Student: The target is a PF0610-like rubredoxin-like zinc beta-ribbon domain-containing protein from Archaea: MTRCRDIIELLSKQAMTLRELAEWFHADTKELLIDLEHISQIIKPGKLVMDPSVCRTCGYVFKDRENRRRPSKCPKCKAEKVSEPVFSIEI

The starting antibody Fv, numbered sequentially along its heavy (H:) and light (L:) chains, is: VH: EVQLVESGGGLVQPGGSLRLSCAASGFTFSKSYIHWVRQAPGKGLEWVAYIEPAKDKKYYADSVKGRFTISADTSKNTAYLQMNSLRAEDTAVYYCARSRGRRNRILPRLDYWGQGTLVTVSS VL: DIQMTQSPSSLSASVGDRVTITCRASQSIDVDLAWYQQKPGKAPKLLIYSAAVLRSGVPSRFSGSRSGTDFTLTISSLQPEDFATYYCQQGYNDESWTFGQGTKVEIK

In silico complex, binder last:
């Protein structure tokens, strides 16, 4: 039983943050980032979708699609109220 | 592809009843949130209700509580809106729409919509 | 209930104009604000979610922003296909979603 297959099934049903995936699989977030990168490369049909982080103070949208970790600080207003990226799969 | 198709609209007298259907395909129905949104002729959008089919979790706008019942049949990938005690102000195009969930929370957006079904409540 | 006050109710603009539409929430809704476009006889389409995140496939001339409880949709250079009515929608909690009353954009 591969964790990547289970992640694909779960994200096809609901959206989840990296932290929620870590809780679900009792796994290190570093391991899950590797899994998500692998899934992004192999998934067909379908697409791994990332809702980007948003600064909850000023609305700044983090556009770096290669970085799947939560940013610690908004570059525009310097606030630390930054939402977590949310992952899902659309088939 | 994600599709939502409404049916069951028509003409009904005040005090009457009507059941709308929303047939869904192309996504995991049981884990999504299915909404009804209505639009009276020449007016804006009004949210009516939603259901998460797997948990039978549902909520209603105050304007329809006690008169409308939302339900779902996961074996048919279909949501329903039972509308009772209909009033003239319920006249509208009724859309069904989808939102996705996250950890028992609803994502606050409607990413796919049907084309609507017209309900006319008139003497 | 959280009220969404949208302005203006309508506007006319020329192709190429910058257009701004505003929604004000009656209380804090964090960034739980979406924008929709609706053309006559059609269902609404999601343009922007989380106040400022563009949906995939939406042209980059559309943008959203937030300042406190004030939310703005901007069309940087209006195109003929942007003739439509625009709605904001709050989804701050699980119980009650509300739309703004809409803004009709007419192209001269």
């Amino acid at each position: 039983m591969t964790r990547c297959r289970d992640i694909i099934e779960l994200l096809s049903k609901q959206a989840m943050t990296l932290r929620e995936l870590a809780e679900w699989f009792h796994a290190d977030t570093k391991e899950l980032l590797i899994d998500l990168e692998h899934i992004s490369q192999i998934i067909k049909p379908g697409k791994l979708v990332m809702d980007p982080s948003v600064c909850r103070t000023c609305g700044y949208v983090f556009k770096d699609r290669e970085n799947r970790r939560r940013p610690s600080k908004c570059p525009k207003c310097k606030a630390e109220k930054v939402s977590e990226p949310v992952f899902s799969i659309e088939i | 592809e994600v599709q939502l198709v409404e049916s069951g609209g028509g003409l009904v007298q005040p005090g009457g009843s009507l059941r709308l259907s929303c047939a869904a395909s192309g996504f995991t129905f049981s884990k999504s949130y299915i909404h009804w949104v209505r639009q009276a002729p020449g007016k804006g959008l009004e949210w009516v209700a939603y259901i998460e089919p797997a948990k039978d979790k549902k909520y209603y706008a105050d304007s329809v509580k006690g008169r409308f019942t939302i339900s779902a049949d996961t074996s048919k990938n279909t949501a329903y809106l039972q509308m009772n005690s209909l009033r003239a102000e319920d006249t509208a195009v009724y859309y069904c729409a989808r939102s996705r969930g996250r950890r028992n929370r609803i994502l606050p957006r409607l990413d796919y919509w049907g084309q609507g079904t017209l309900v006319t409540v008139s003497s | 209930d959280i009220q969404m006050t949208q302005s203006p109710s309508s506007l006319s603009a020329s192709v190429g104009d910058r257009v701004t539409i505003t929604c004000r929430a009656s209380q804090s809704i964090d960034v739980d604000l979406a924008w929709y476009q609706q053309k006559p006889g059609k269902a609404p389409k999601l343009l922007i979610y989380s106040a400022a995140v563009l949906r995939s496939g939406v042209p980059s001339r559309f943008s959203g922003s937030r300042s406190g409880t004030d939310f703005t949709l901007t069309i940087s250079s209006l195109q003929p296909e942007d003739f439509a009515t625009y709605y904001c929608q709050q989804g701050y909690n699980d119980e009650s979603w509300t739309f703004g009353q809409g803004t009709k954009v007419e192209i001269k």

Tutor: All structures and binding effects here are computed rather than measured.

Student: What is the expected affinity change for the H:R100E/H:R102N variant?

Tutor: A large decrease. In the starting design, H:R100 hydrogen-bonds to the target's backbone at L11, S12 and I89, while H:R102 lies against A15, M16 and V86 and forms a salt bridge with E20. The variant has no reliable docking position. Both CDR-H3 arginines go at once, so their effects can't be separated here.

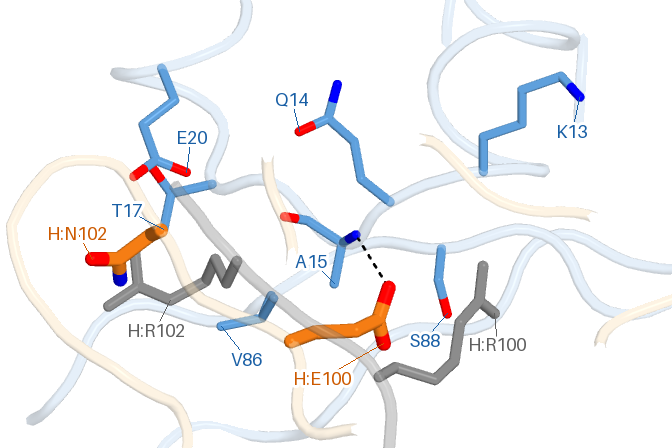
H:R100E/H:R102N near the target's K13, A15, E20 and V86, with old side chains gray, new ones orange and target residues blue. Each close-up shows one of several predicted models, with close polar atoms joined by dashes; the text counts only contacts that most of the models share.

Student: Would H:R109K disrupt binding to the target?

Tutor: No, predicted binding looks undisturbed. Lysine keeps the salt bridge that arginine makes with the target's D51, which suggests either positive side chain can serve. The starting design remains the current lead.

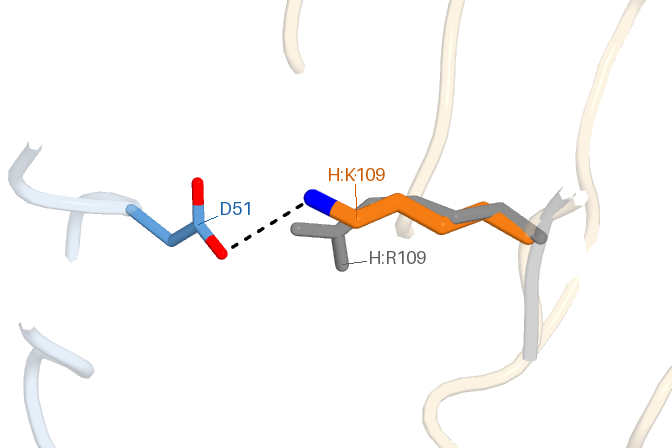
H:R109K beside the target's D51.

Student: Is it correct to say that L:Y49W outperforms the current lead in binding?

Tutor: Incorrect; it is predicted to underperform. The framework residue L:Y49 rests against the target's D51 and hydrogen-bonds to it. With tryptophan, the binder's placement becomes uncertain. The larger ring lacks a hydroxyl and probably can't reproduce that fit.

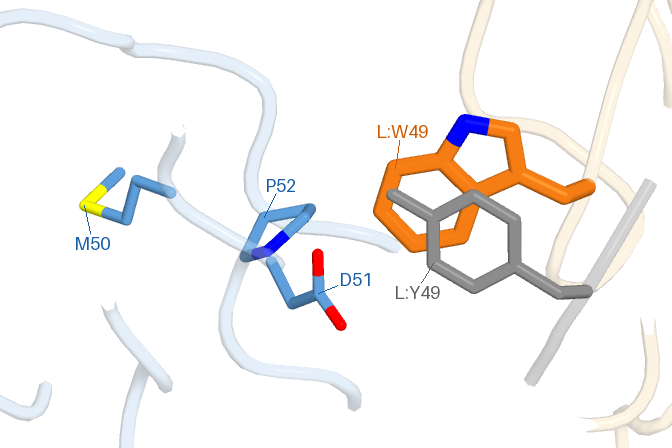
L:Y49W with the target's M50, D51 and P52.

Student: I'm tempted to drop H:R100E/L:V53D. Would that mean missing a better binder?

Tutor: No, drop it; predicted binding declines sharply. L:V53 in CDR-L2 sits against the target's nonpolar P52 and V61, an awkward place for a charge. Glutamate at H:100 can't donate arginine's hydrogen bonds to the target backbone. Either could explain why no clear complex emerges.

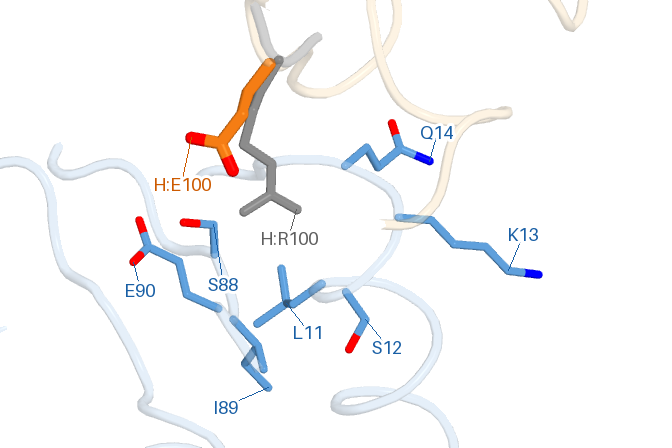
H:R100E, laid onto the earlier design's pose, near the target's L11, S12, I89 and E90.

Student: How does H:G101S/H:R102E alter the interaction with the target?

Tutor: The modelled interaction is diminished, and its geometry is uncertain. H:G101 makes a backbone-to-backbone hydrogen bond with the target's A15, which a side chain might disturb. Glutamate at H:102 would also face the like-charged E20, formerly a salt-bridge partner. Neither substitution is isolated.

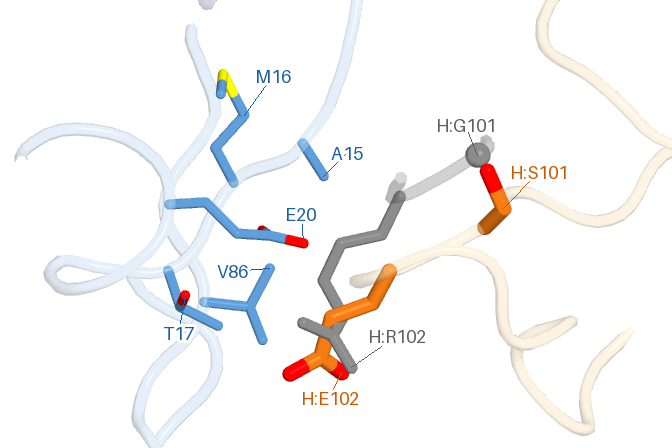
H:G101S/H:R102E near the target's A15, M16 and E20.

Student: What's the binding verdict on H:G101R/L:V53R?

Tutor: Unfavorable: much weaker predicted binding, with no settled arrangement. Long, charged side chains replace both the glycine that approaches the target's A15 and the valine touching P52 and V61. Crowding at either site is plausible.

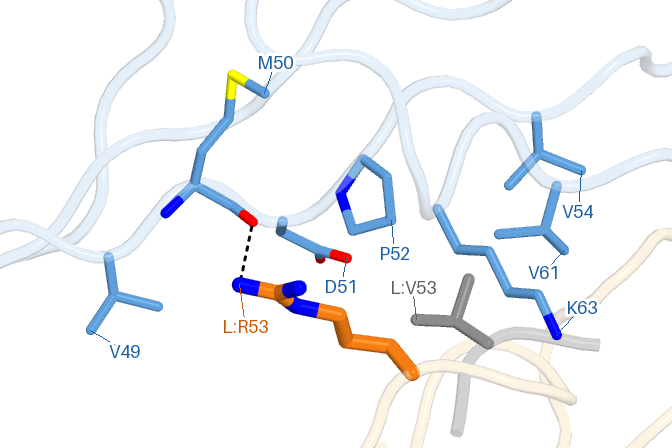
L:V53R near the target's P52, V54 and V61.

Student: What affinity change is expected for H:T28W/H:R102N?

Tutor: None to speak of. Tryptophan in CDR-H1 touches the target's K13, as threonine does. H:N102 still touches E20 but gives up the salt bridge and the contacts with A15, M16 and V86. Elsewhere, L:V31 gains contact with V54 and H:K31 loses K13. Gains and losses may cancel, and the current lead stays.

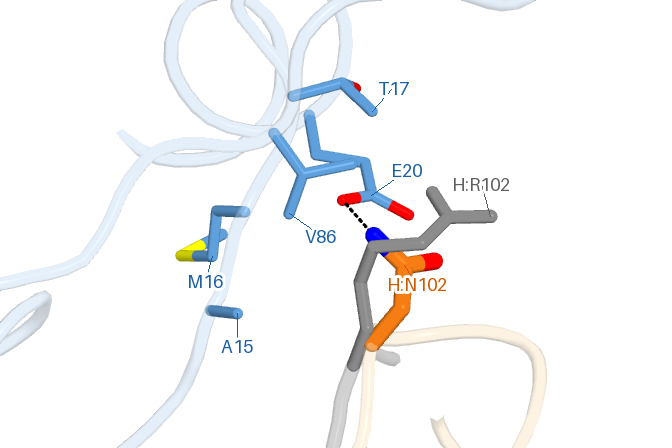
H:R102N with the target's A15, M16, E20 and V86.

Student: Would L:D30T disrupt binding?

Tutor: Yes, predicted binding is severely disrupted. L:D30 in CDR-L1 only grazes the target's R56, yet the threonine variant can't be placed reliably. So light a contact hardly explains the loss, though aspartate's negative charge may matter near that arginine.

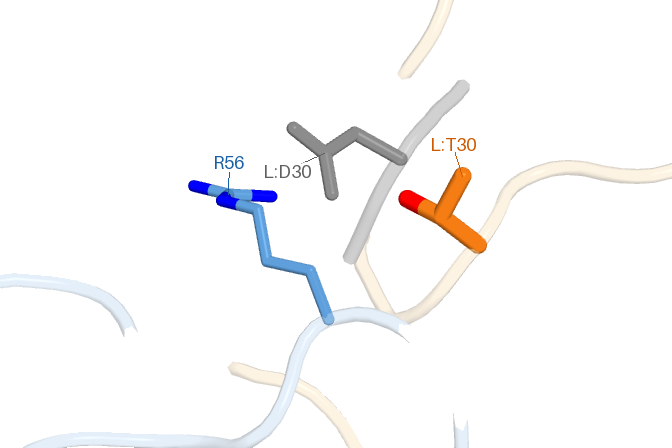
L:D30T beside the target's R56.

Student: Is it correct that H:L107R binds better than the current lead?

Tutor: Incorrect; it is predicted to underperform by a wide margin. H:L107 just brushes the target's A15, and arginine leaves the docking unresolved. The contacts say little about why; perhaps leucine helps shape CDR-H3.

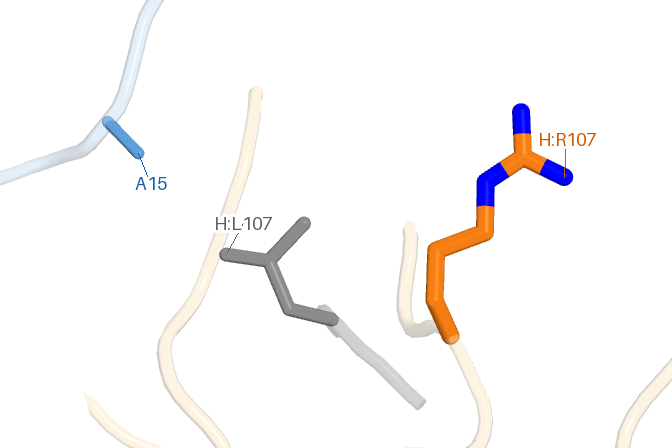
H:L107R beside the target's A15.

Student: If I drop H:R102N on its own, would I miss a better binder?

Tutor: No, predicted binding declines, and the complex is poorly defined. Asparagine is short and neutral, so it probably can't both cover the target's A15, M16 and V86 and pair with E20. Since H:T28W/H:R102N holds level, the tryptophan may compensate there.

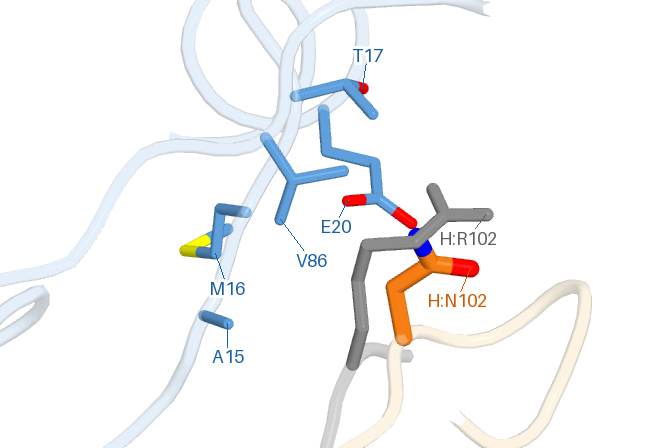
H:R102N near the target's A15, M16, E20 and V86.

Student: How does H:R102I alter the interaction?

Tutor: It is diminished in the prediction, again without a dependable placement. Isoleucine could suit the target's nonpolar A15, M16 and V86, but offers E20 no charge. The site seems to favor arginine's combination of a long stem and a positive tip.

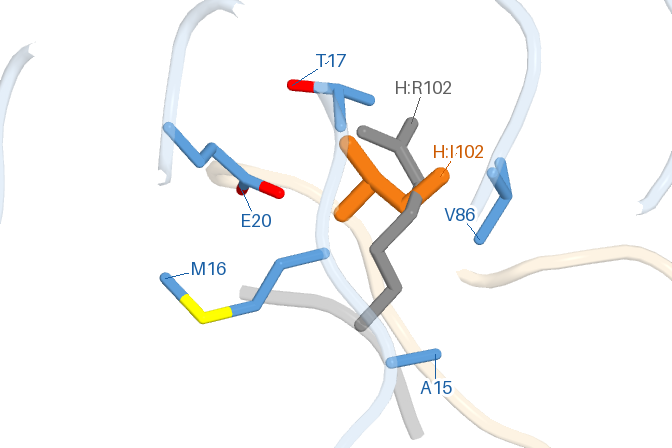
H:R102I near the target's A15, M16, E20 and V86.

Student: What's the verdict on H:R100V?

Tutor: Unfavorable: far weaker predicted binding, with no clear docking position. Valine's side chain can't hydrogen-bond to the target's backbone at L11, S12 and I89. Losing this arginine is thus costly by itself, consistent with both variants containing H:R100E.

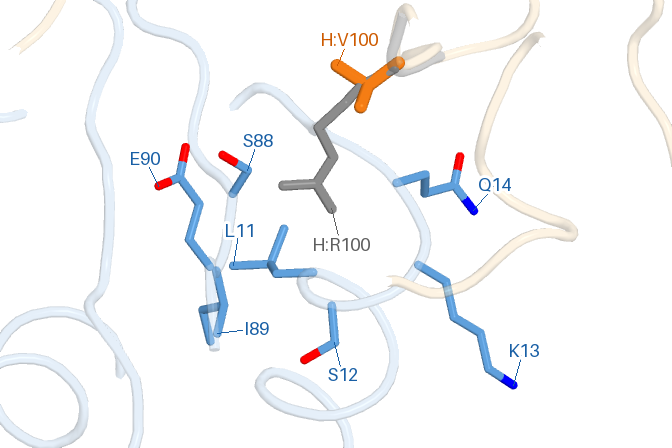
H:R100V, laid onto the earlier design's pose, near the target's L11, S12 and I89.

Student: What is the expected affinity change for H:T28A?

Tutor: An increase. Alanine touches the target's K13 just as threonine does, so the contacts don't explain the gain. Threonine's hydroxyl appears dispensable here. This variant becomes the current lead, and H:T28A is carried forward.

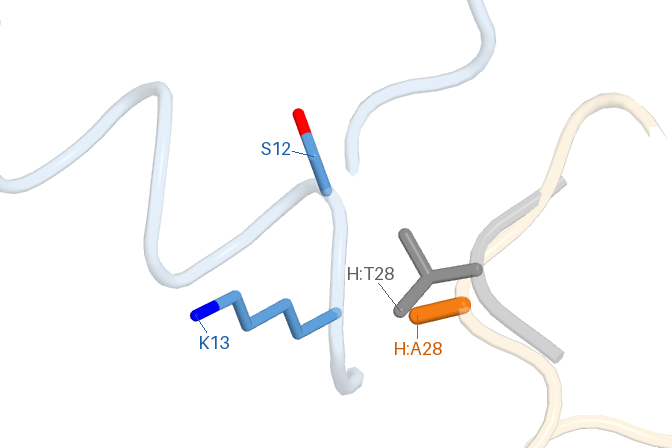
H:T28A beside the target's S12 and K13.

Student: Would L:Y49R disrupt binding?

Tutor: Yes, predicted binding is badly disrupted, and the binder's position is unclear. Arginine might seem a natural partner for the target's D51, but tyrosine supplies both a ring to lean on it and a hydrogen bond. Together with L:Y49W, this suggests that precise shape matters more here than charge or bulk.

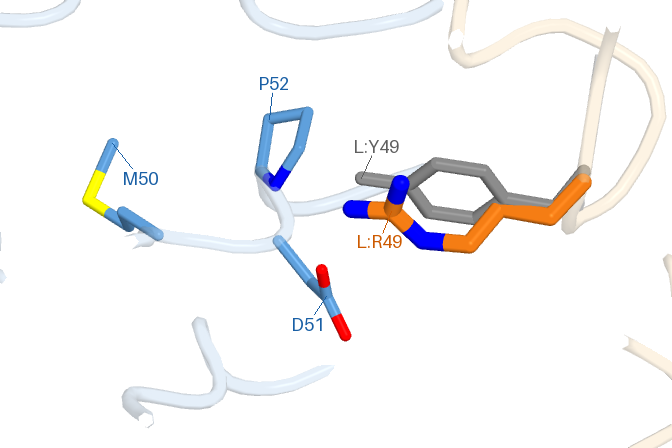
L:Y49R, laid onto the earlier design's pose, near the target's M50, D51 and P52.

Student: Is it correct that H:R98G outperforms the current lead?

Tutor: Incorrect; its predicted binding is far weaker. In the current lead, H:R98 forms a salt bridge with the target's E90, whereas glycine makes no lasting contact. H:R100 also loses its bonds to E90 and the L11 backbone, and H:R103 its salt bridge with E20. Those wider losses suggest that H:R98 supports CDR-H3 from its base.

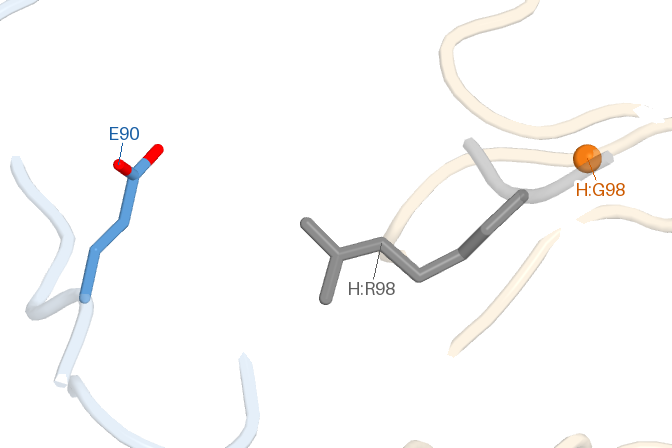
H:R98G beside the target's E90.

Student: I'm tempted to drop H:K31Y. Would I miss a better binder?

Tutor: Yes, keep it; it is predicted to bind better. Both side chains touch the target's K13, but tyrosine probably relieves repulsion between the lysines while offering K13 a flat ring. L:A52 also gains contact with the target's G59. The current lead now carries H:T28A/H:K31Y.

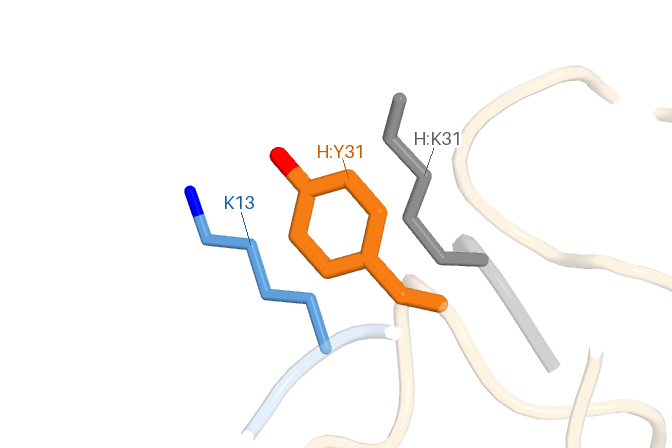
H:K31Y beside the target's K13.

Student: How does H:S99V/L:V31I alter the interaction?

Tutor: The modelled interaction is enhanced. L:V31 touches the target's R56, and the longer isoleucine reaches V54 as well. Neither serine nor valine at H:99 holds a steady target contact, but CDR-H3 contacts shift. H:R103 gains a backbone hydrogen bond with A15 and settles against M16 and W24. H:R98 and H:R100 lose their salt bridges with E90, and H:R100 its bond to the S12 backbone, so those links appear expendable. Neither substitution can take sole credit, and both join the current lead.

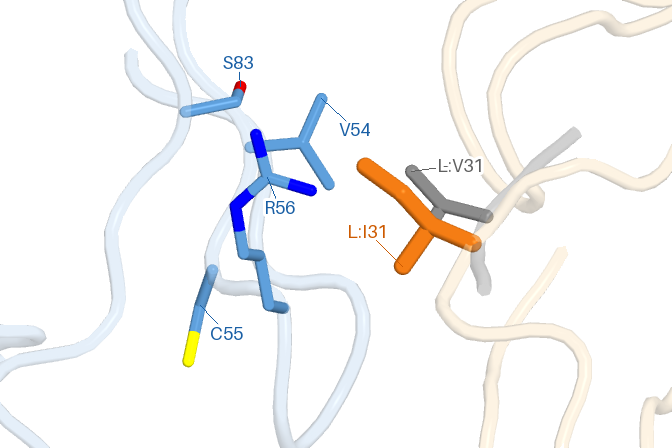
L:V31I with the target's V54, C55 and R56.

Student: What's the binding verdict on L:D30G/L:Y49H?

Tutor: Unfavorable: much weaker predicted binding, with no trustworthy arrangement. In the current lead, L:D30 forms a salt bridge with the target's R56, which glycine can't make. Histidine is shorter than tyrosine and may miss the hydrogen bond to D51. Either could be responsible, as both positions are also sensitive when changed alone.

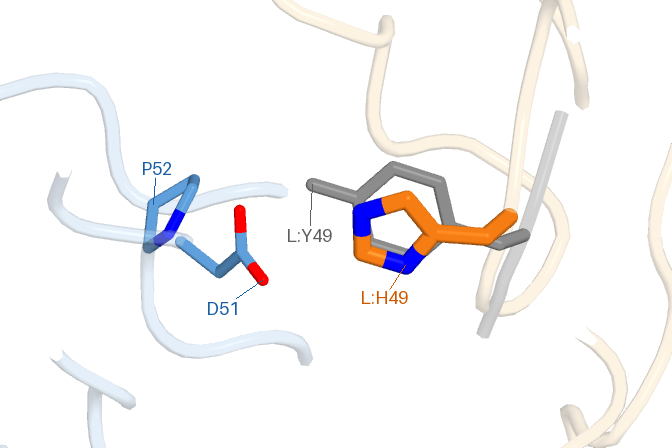
L:Y49H near the target's D51 and P52.

Student: Which design is best overall?

Tutor: The one carrying H:T28A/H:K31Y/H:S99V/L:V31I. It is predicted to bind far better than the start, with a confidently modelled interface.

Its sequence is: VH: EVQLVESGGGLVQPGGSLRLSCAASGFAFSYSYIHWVRQAPGKGLEWVAYIEPAKDKKYYADSVKGRFTISADTSKNTAYLQMNSLRAEDTAVYYCARVRGRRNRILPRLDYWGQGTLVTVSS VL: DIQMTQSPSSLSASVGDRVTITCRASQSIDIDLAWYQQKPGKAPKLLIYSAAVLRSGVPSRFSGSRSGTDFTLTISSLQPEDFATYYCQQGYNDESWTFGQGTKVEIK

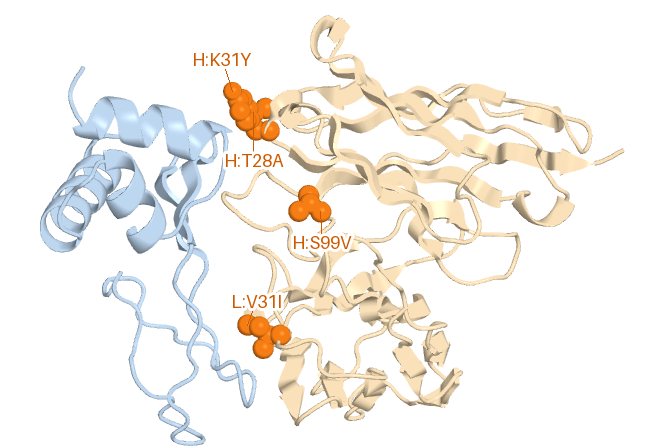
The final complex, with the target pale blue, the binder pale orange and side chains that differ from the start as orange spheres.

Student: What does this target want from a binder?

Tutor: The predictions favor an arginine-rich CDR-H3 that meets both acidic and nonpolar target residues. In the final model, H:R100 touches A15, pairs with D51 and hydrogen-bonds to S88. H:R102 covers A15 and V86 and pairs with E20. H:R103 lies against Q14, M16, E20 and W24, and H:N104 hydrogen-bonds to E20. H:G101 and H:R103 bond to A15 through the backbone. H:109 can be arginine or lysine opposite D51. In CDR-H1, alanine is favored at H:28, and tyrosine at H:31 against the target's K13.

On the light chain, they favor L:Y49 against the target's D51, an acidic L:D30 opposite R56, and compact nonpolar residues: L:I31 at V54 and R56, L:A52 at G59, and L:V53 at P52 and V61. L:R66 bonds to the target's backbone at R56 and C58.

They argue against replacing H:R100, H:R102 or L:Y49, and against removing the charge at L:30. Enlarging H:G101 or charging L:V53 also looks risky, though the evidence comes only from paired substitutions. Finally, they favor keeping H:R98 and H:L107, where substitution is costly even though neither is a main contact in the final model.